The target is a putative colanic acid biosynthesis acetyltransferase from Paraburkholderia, possibly just one domain of it. The site is a mainly helical, largely nonpolar surface, approached here by a 67-residue minibinder. All structures and binding outcomes below are computed, and none was measured in an experiment.

Target sequence: MTRLNGTSESIDLAQAGKGNYVSARGKLTQLAWFVVEACVINNRLMPISAVRAGLLRLFGAKIGVNCRFLHAIRVKSPWNLEVGDNTWFGEDVWIHNQDRVRVGSNVCISQGTFLTCGSHDPVTNMDLQVAPITIEDGVWITSKCVVLKGVTIGRSAVVTPLSVVHRSLEAEGMYGGNPCRFIRKRFS

Starting binder: GPPPPNPEELVAILVAAAAPFLTPEQVQDLKDAGKRKPGDTDEDVAERQLRALRRANPALHRKVIRN

Predicted complex (target, then binder):
Amino acid sequence: MTRLNGTSESIDLAQAGKGNYVSARGKLTQLAWFVVEACVINNRLMPISAVRAGLLRLFGAKIGVNCRFLHAIRVKSPWNLEVGDNTWFGEDVWIHNQDRVRVGSNVCISQGTFLTCGSHDPVTNMDLQVAPITIEDGVWITSKCVVLKGVTIGRSAVVTPLSVVHRSLEAEGMYGGNPCRFIRKRFS
Amino acid sequence: GPPPPNPEELVAILVAAAAPFLTPEQVQDLKDAGKRKPGDTDEDVAERQLRALRRANPALHRKVIRN
């Protein structure tokens, strides 16, 4: 094609589909949760972790004991969330979990970190693509990290601030950057 | 463990969560929108409640839609 016709390749977003995404709950459940999330979970003036945990559990999340859910967090789909014991979610943590997110025990996910199970096919059709995220026991994800779909972060790994985790990380390492790279072993 | 909320419970939870941001008339409108009519699916109830929420609080409706 000559440049005189003027158009480059583009994908028609009106035709983009759901890909491999299947919602586990009906629209009334989703609407009720969206209202609860907006009015209570994401409400910075509501400080009580036990209320956040209780509402998450009411909508299907599996949450262990002694967890903290701080101010203004967001969770897209509680029915896709599993969390162990003694795990902390800092302020403004966003769990965009169109697929399963499993977080172990003794995990710290620090403020502003974004976990997303979803993306789009960038080449063919922009269809939704979902894959799960697993965060093993003892992991520390520090501030304002991004964890992408399909990633497993191994036991007791540390992710340094502002990192983008685009692939699975081995246990007990310290990792950082964009792209995320091994820095050193966490424990001597 | 406890069973998931049934459709009537989902409506009640939704209304209770939104109520602090609404007038008593808006709360009643949202409750009425949640009442099942003969032949309604859960999707029909959800759409009627979303319309009531949009009328009552456009900023809150936009937040719900975007999430």

Each mutant is made from the running best and compared with it. Every swap is in the binder.

## Mutant 1

Problem: Leu50, in binder helix 3, rests against the target's Leu31. Is the Leu50Val mutant predicted to be less sticky toward the target?

Solution: No, it is predicted to be about equally sticky. Valine still reaches target Leu31, so a shorter nonpolar side chain seems sufficient. The starting design remains the running best.

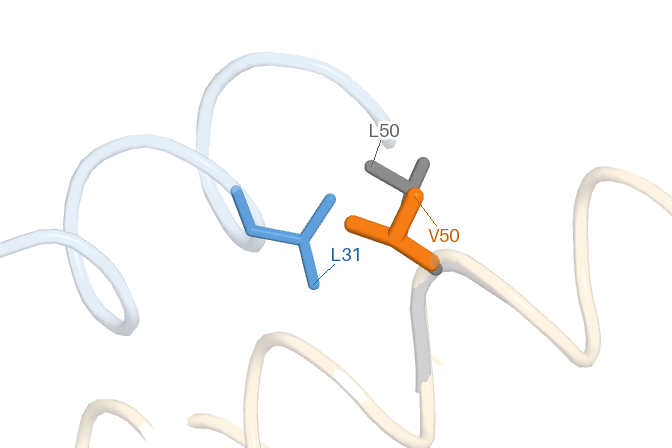
Leu50Val beside target Leu31, with the old side chain in gray, the new one in orange and the target residue in blue. These views use one predicted model apiece and draw its polar contacts as dashes; a bond that most other predictions lack is treated as absent in the text.

## Mutant 2

Problem: Glu43, in binder helix 3, lies against target Lys27. True or false: Glu43Asn would impair recognition of the target.

Solution: False; predicted recognition improves. Asparagine keeps the Lys27 contact, while the binder's Glu47 gains a salt bridge to that lysine. Binder Ile65 also meets Lys27, and binder Leu60 reaches target Phe34. Removing one acid may free the lysine to pair with another. Glu43Asn joins the running best.

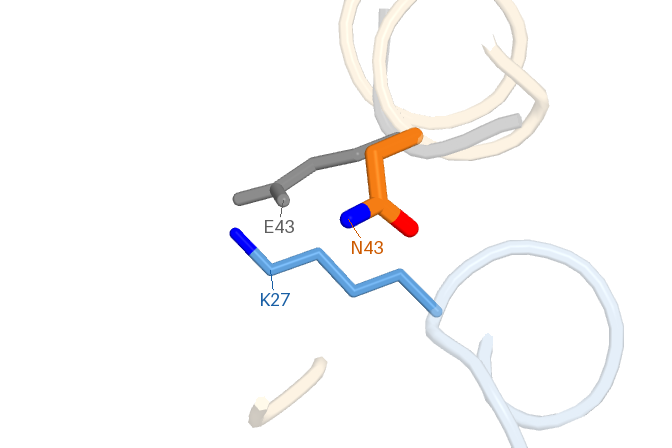
Glu43Asn with target Lys27.

## Mutant 3

Problem: Gln28, in binder helix 2, makes no lasting contact with the target. What is the predicted effect of Gln28Glu on binding?

Solution: Positive. Glutamate also stays clear of the target, but contacts shift elsewhere. Binder Leu60, Lys63 and Val64 engage target Cys39, Ala38 and Val35, respectively. Binder Val11 leaves target Leu28, binder Leu53 leaves target Leu31, and the new salt bridge disappears. The benefit is presumably indirect, perhaps through how the binder's helices settle. Gln28Glu is carried forward.

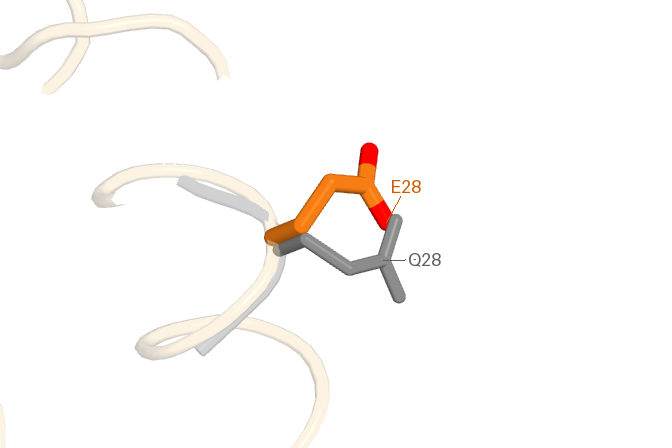
Gln28Glu, with no target residue near enough to draw.

## Mutant 4

Problem: Ala18, in binder helix 1, only grazes target Val35 and Cys39. Does Ala18Ser make the modelled binder less sticky?

Solution: Yes, far less sticky in the prediction. Serine grazes the same pair, but binder Asp42, Leu60 and Lys63 lose their contacts with target Leu28, Cys39 and Ala38. Even an added hydroxyl may be hard to fit into this nonpolar spot, and serine also favors a helix less than alanine does. Ala18 stays.

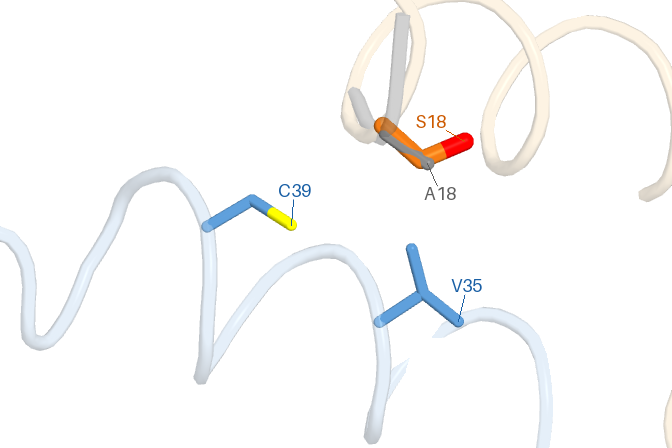
Ala18Ser with target Val35 and Cys39.

## Mutant 5

Problem: Ala18Leu places a larger, nonpolar side chain at the same lightly touching binder position, beside target Val35 and Cys39. Would it impair recognition?

Solution: Yes, predicted recognition is greatly impaired. The mutant cannot be placed on the target with confidence, so there are no reliable contacts to interpret. With the serine result, this suggests a shortage of room that nonpolar character cannot overcome. The swap is dropped.

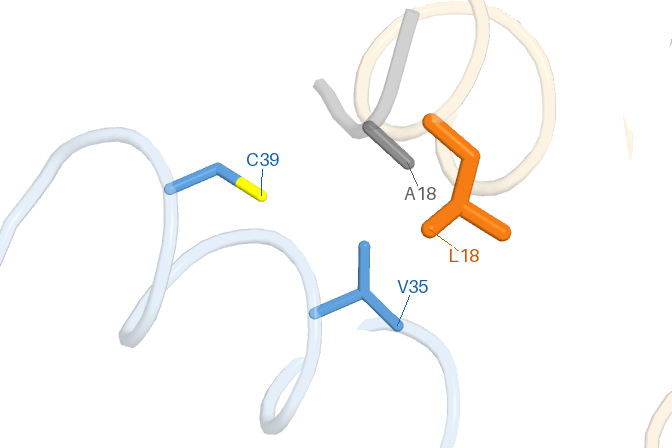
Ala18Leu with target Val35 and Cys39.

## Mutant 6

Problem: Leu60, in binder helix 4, sits against target Cys39. What effect is Leu60Tyr expected to have on binding?

Solution: Strongly negative. Tyrosine finds no stable target contact. Binder Lys63 and Val64 come away from target Ala38 and Val35, and binder Asp42 from target Leu28. The bulky ring with its polar tip probably fits poorly where leucine sat, displacing helix 4. Leu60 is kept.

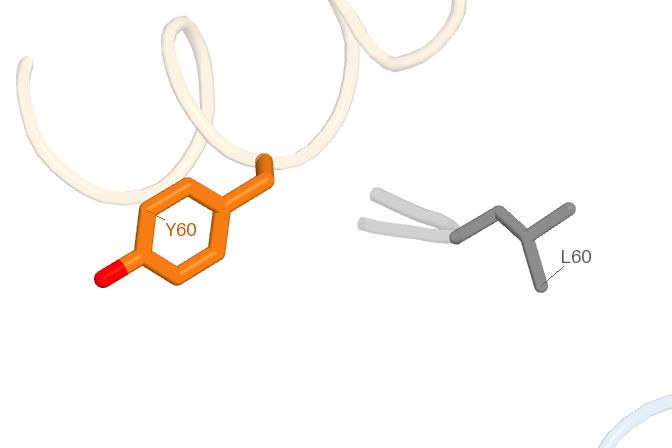
Leu60Tyr, with the old binder laid onto the new pose and no target residue near enough to draw.

## Mutant 7

Problem: Val64, in binder helix 4, nestles against target Phe34 and Val35. Is the binder predicted to lose stickiness with Val64Trp?

Solution: Yes, it is predicted to be less sticky. Tryptophan touches target Gln30, Leu31 and Phe34 but misses Val35. Binder Leu60 trades target Cys39 for Phe34, and binder Lys63 loses target Ala38. The large ring seems to shift helix 4, at a cost that gains elsewhere, including the restored salt bridge, do not cover. The running best is unchanged.

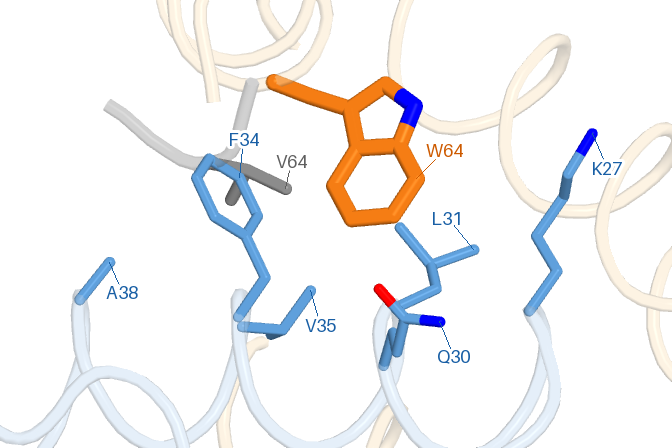
Val64Trp with target Lys27, Gln30, Leu31, Phe34, Val35 and Ala38.

## Mutant 8

Problem: Gln49, in binder helix 3, just brushes target Leu28 and Leu31. True or false: Gln49Leu would impair recognition.

Solution: False; recognition is predicted to improve. The new leucine packs against target Leu31, and binder Ile13 picks up target Leu58. Replacing a polar amide with a hydrocarbon of similar size likely extends the water-excluding patch without crowding it. Gln49Leu joins Glu43Asn/Gln28Glu in the running best.

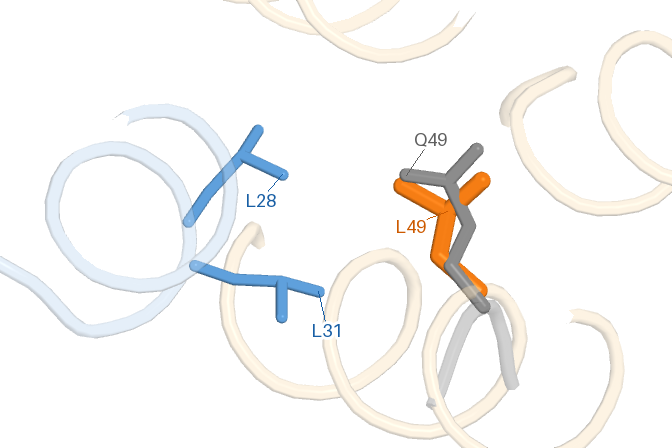
Gln49Leu with target Leu28 and Leu31.

## Mutant 9

Problem: Lys37, in a binder loop, has no consistent partner on the target. How does Lys37Thr affect computed binding?

Solution: Neutral. Threonine has no consistent partner either, so the lysine's length and charge appear to matter little here. The swap is not carried forward.

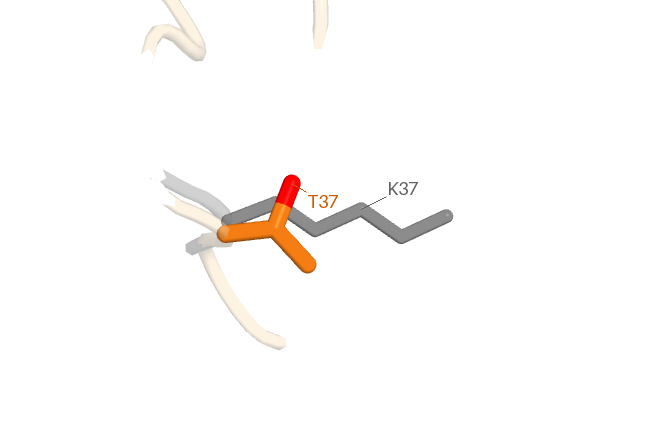
Lys37Thr, with no target residue within drawing range.

## Mutant 10

Problem: Val64Glu puts an acid where the binder's valine meets target Phe34 and Val35. Does the modelled binder become less sticky?

Solution: Yes, predicted stickiness falls. Glutamate holds no lasting target contact, and binder Leu49 and Leu60 lose target Leu31 and Cys39. Burying a charge against nonpolar residues is costly. Since tryptophan also fares worse, this position seems to need a side chain that is both compact and nonpolar. Val64 stays.

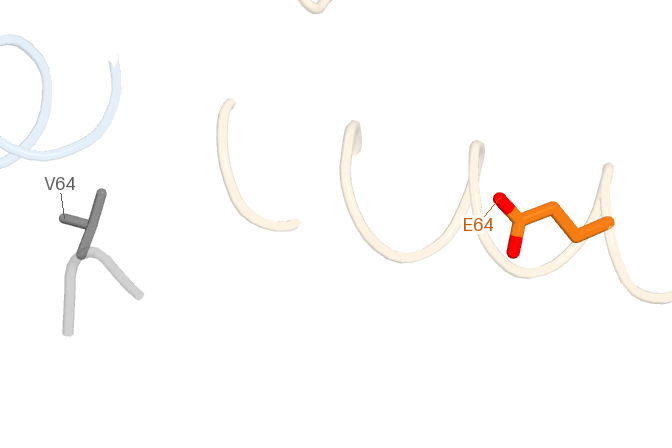
Val64Glu, with the old binder laid onto the new pose and no target residue close enough to show.

## Mutant 11

Problem: Ala17, in binder helix 1, lies against target Val36. The claim is that Ala17Val would impair recognition. Is that true?

Solution: True, predicted recognition is impaired. Valine touches target Val35, Val36, Cys39 and Val40, so the wider contact alone does not explain the result. Its extra bulk may strain a close fit, and its branching near the backbone is less favorable in a helix. Ala17 is retained.

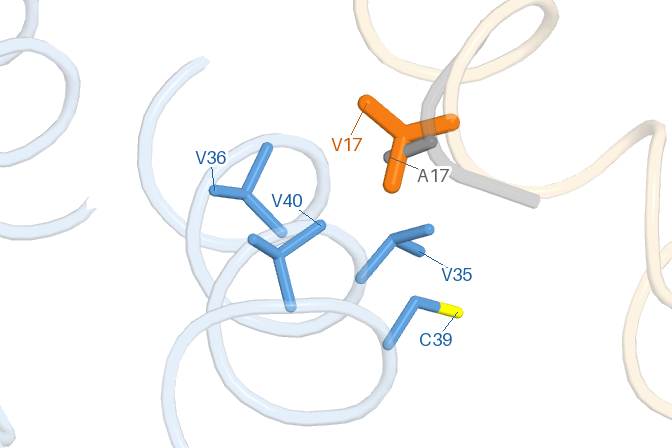
Ala17Val with target Val35, Val36, Cys39 and Val40.

## Mutant 12

Problem: Arg66, in binder helix 4, hydrogen-bonds to target Asn42 and lies against target Arg74, which is also positive. What is the predicted effect of Arg66Asn?

Solution: About neutral. Asparagine keeps neither contact, but binder Lys63 takes over hydrogen bonding to Asn42. That replacement, with relief from charge repulsion, may offset the lost packing. The running best keeps Arg66.

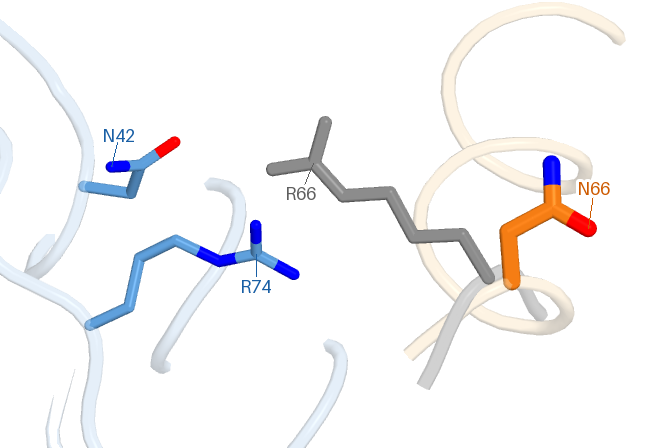
Arg66Asn with target Asn42 and Arg74.

## Mutant 13

Problem: Ala18Ile brings a branched side chain to the binder position that skims target Val35 and Cys39. Is this mutant expected to be less sticky?

Solution: Yes, much less sticky in the model. Isoleucine does pack against both residues, and binder Leu53 reaches target Leu31. However, binder Leu60 loses target Cys39 and binder Val64 loses target Val35. Isoleucine seems to displace helix 4 from those partners. Serine, leucine and isoleucine all outsize alanine, which points to limited space. Ala18 stays.

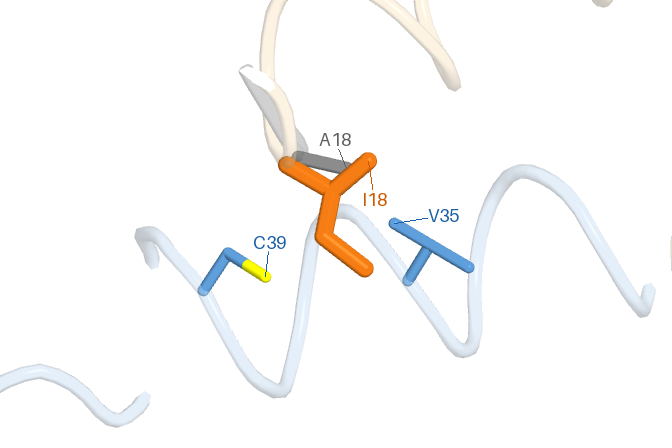
Ala18Ile with target Val35 and Cys39.

## Mutant 14

Problem: Phe21, in a binder loop, leans on target Cys39. True or false: Phe21Tyr would impair recognition.

Solution: False; predicted recognition holds roughly steady. Tyrosine preserves the packing and adds hydrogen bonds to the target's Cys39 backbone and Asn43. These may do little more than replace bonds to water. The swap is not adopted.

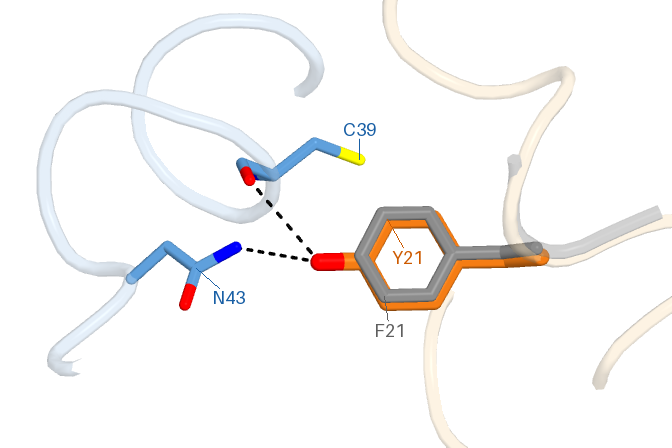
Phe21Tyr with target Cys39 and Asn43.

## Mutant 15

Problem: Leu10, in binder helix 1, contacts target Leu28, Thr29, Ala32 and Phe59. What does Leu10Ala do to predicted binding?

Solution: The effect is negative. Alanine only skims Thr29 and Ala32. Binder Val11 and Val45 move onto target Leu28, and binder Pro5 switches from target Leu58 to Phe59, but these adjustments apparently cannot replace the buried leucine. Leu10 is kept.

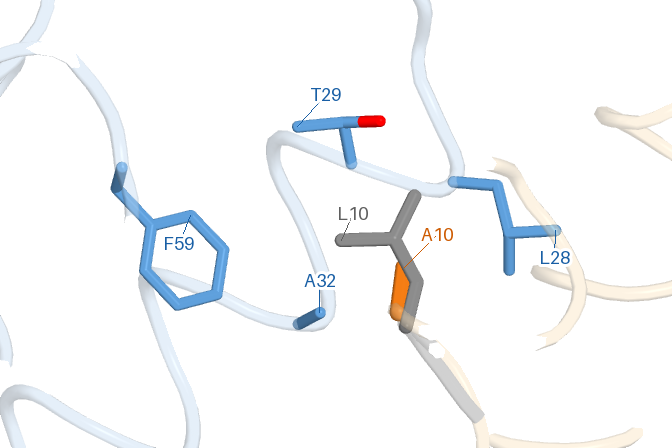
Leu10Ala with target Leu28, Thr29, Ala32 and Phe59.

## Mutant 16

Problem: Ala17Met puts a long, flexible side chain where the binder's alanine meets target Val36. Does predicted stickiness drop?

Solution: Yes, it is predicted to drop sharply. Methionine makes only glancing contact with target Val35, Val36, Cys39, Val40 and Leu55. Despite some gains elsewhere, binder Ile13, Leu60 and Val64 lose target Leu58, Cys39 and Val35. Methionine suits helices well, so size is the likelier problem it shares with valine. The swap is discarded.

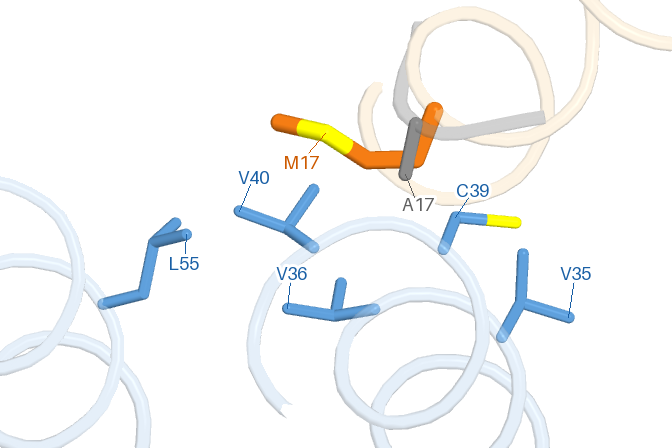
Ala17Met with target Val35, Val36, Cys39, Val40 and Leu55.

## The overall best

The best design is mutant 8, carrying Gln28Glu/Glu43Asn/Gln49Leu. It is predicted to bind far better than the starting design, and its interface is modelled with confidence.

Final binder: GPPPPNPEELVAILVAAAAPFLTPEQVEDLKDAGKRKPGDTDNDVAERLLRALRRANPALHRKVIRN

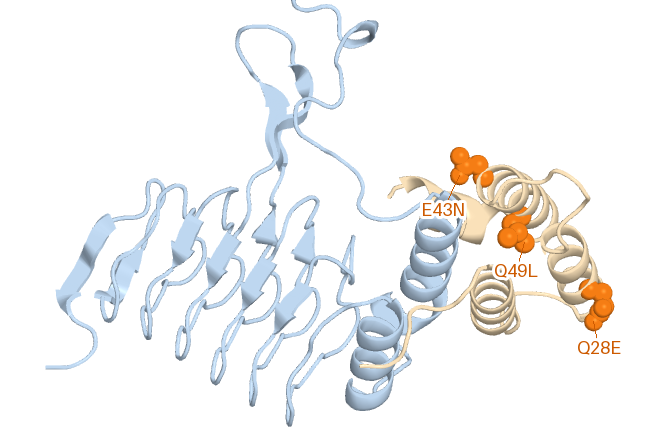
The final complex, with the target in pale blue, the binder in pale orange and the side chains changed from the start as orange spheres.

## What this target wants

The predictions favor closely fitted nonpolar packing. In binder helix 1, Leu10 spans target Leu28, Thr29, Ala32 and Phe59 and needs more bulk than alanine offers. Binder Ile13 and Leu14, never varied here, extend that packing. Binder positions 17 and 18, facing target Val35, Val36 and Cys39, do best as alanine.

Target Leu31 favors leucine over glutamine at binder position 49 and accepts leucine or valine at 50. Binder Leu60 and Val64 supply suitably sized aliphatic side chains for target Cys39, Phe34 and Val35, while either phenylalanine or tyrosine serves at binder position 21. Among the binder's polar positions, the predictions prefer asparagine at 43, beside target Lys27, and glutamate at 28, away from the interface. Positions 37 and 66 tolerate the swaps tried.

The predictions argue against enlarging the binder's Ala17 or Ala18, trimming Leu10 to alanine, putting bulky rings at 60 or 64, or placing an acid at 64. Added contacts alone do not ensure better predicted binding, especially when they cost helix 4 its hold on target Val35 and Cys39.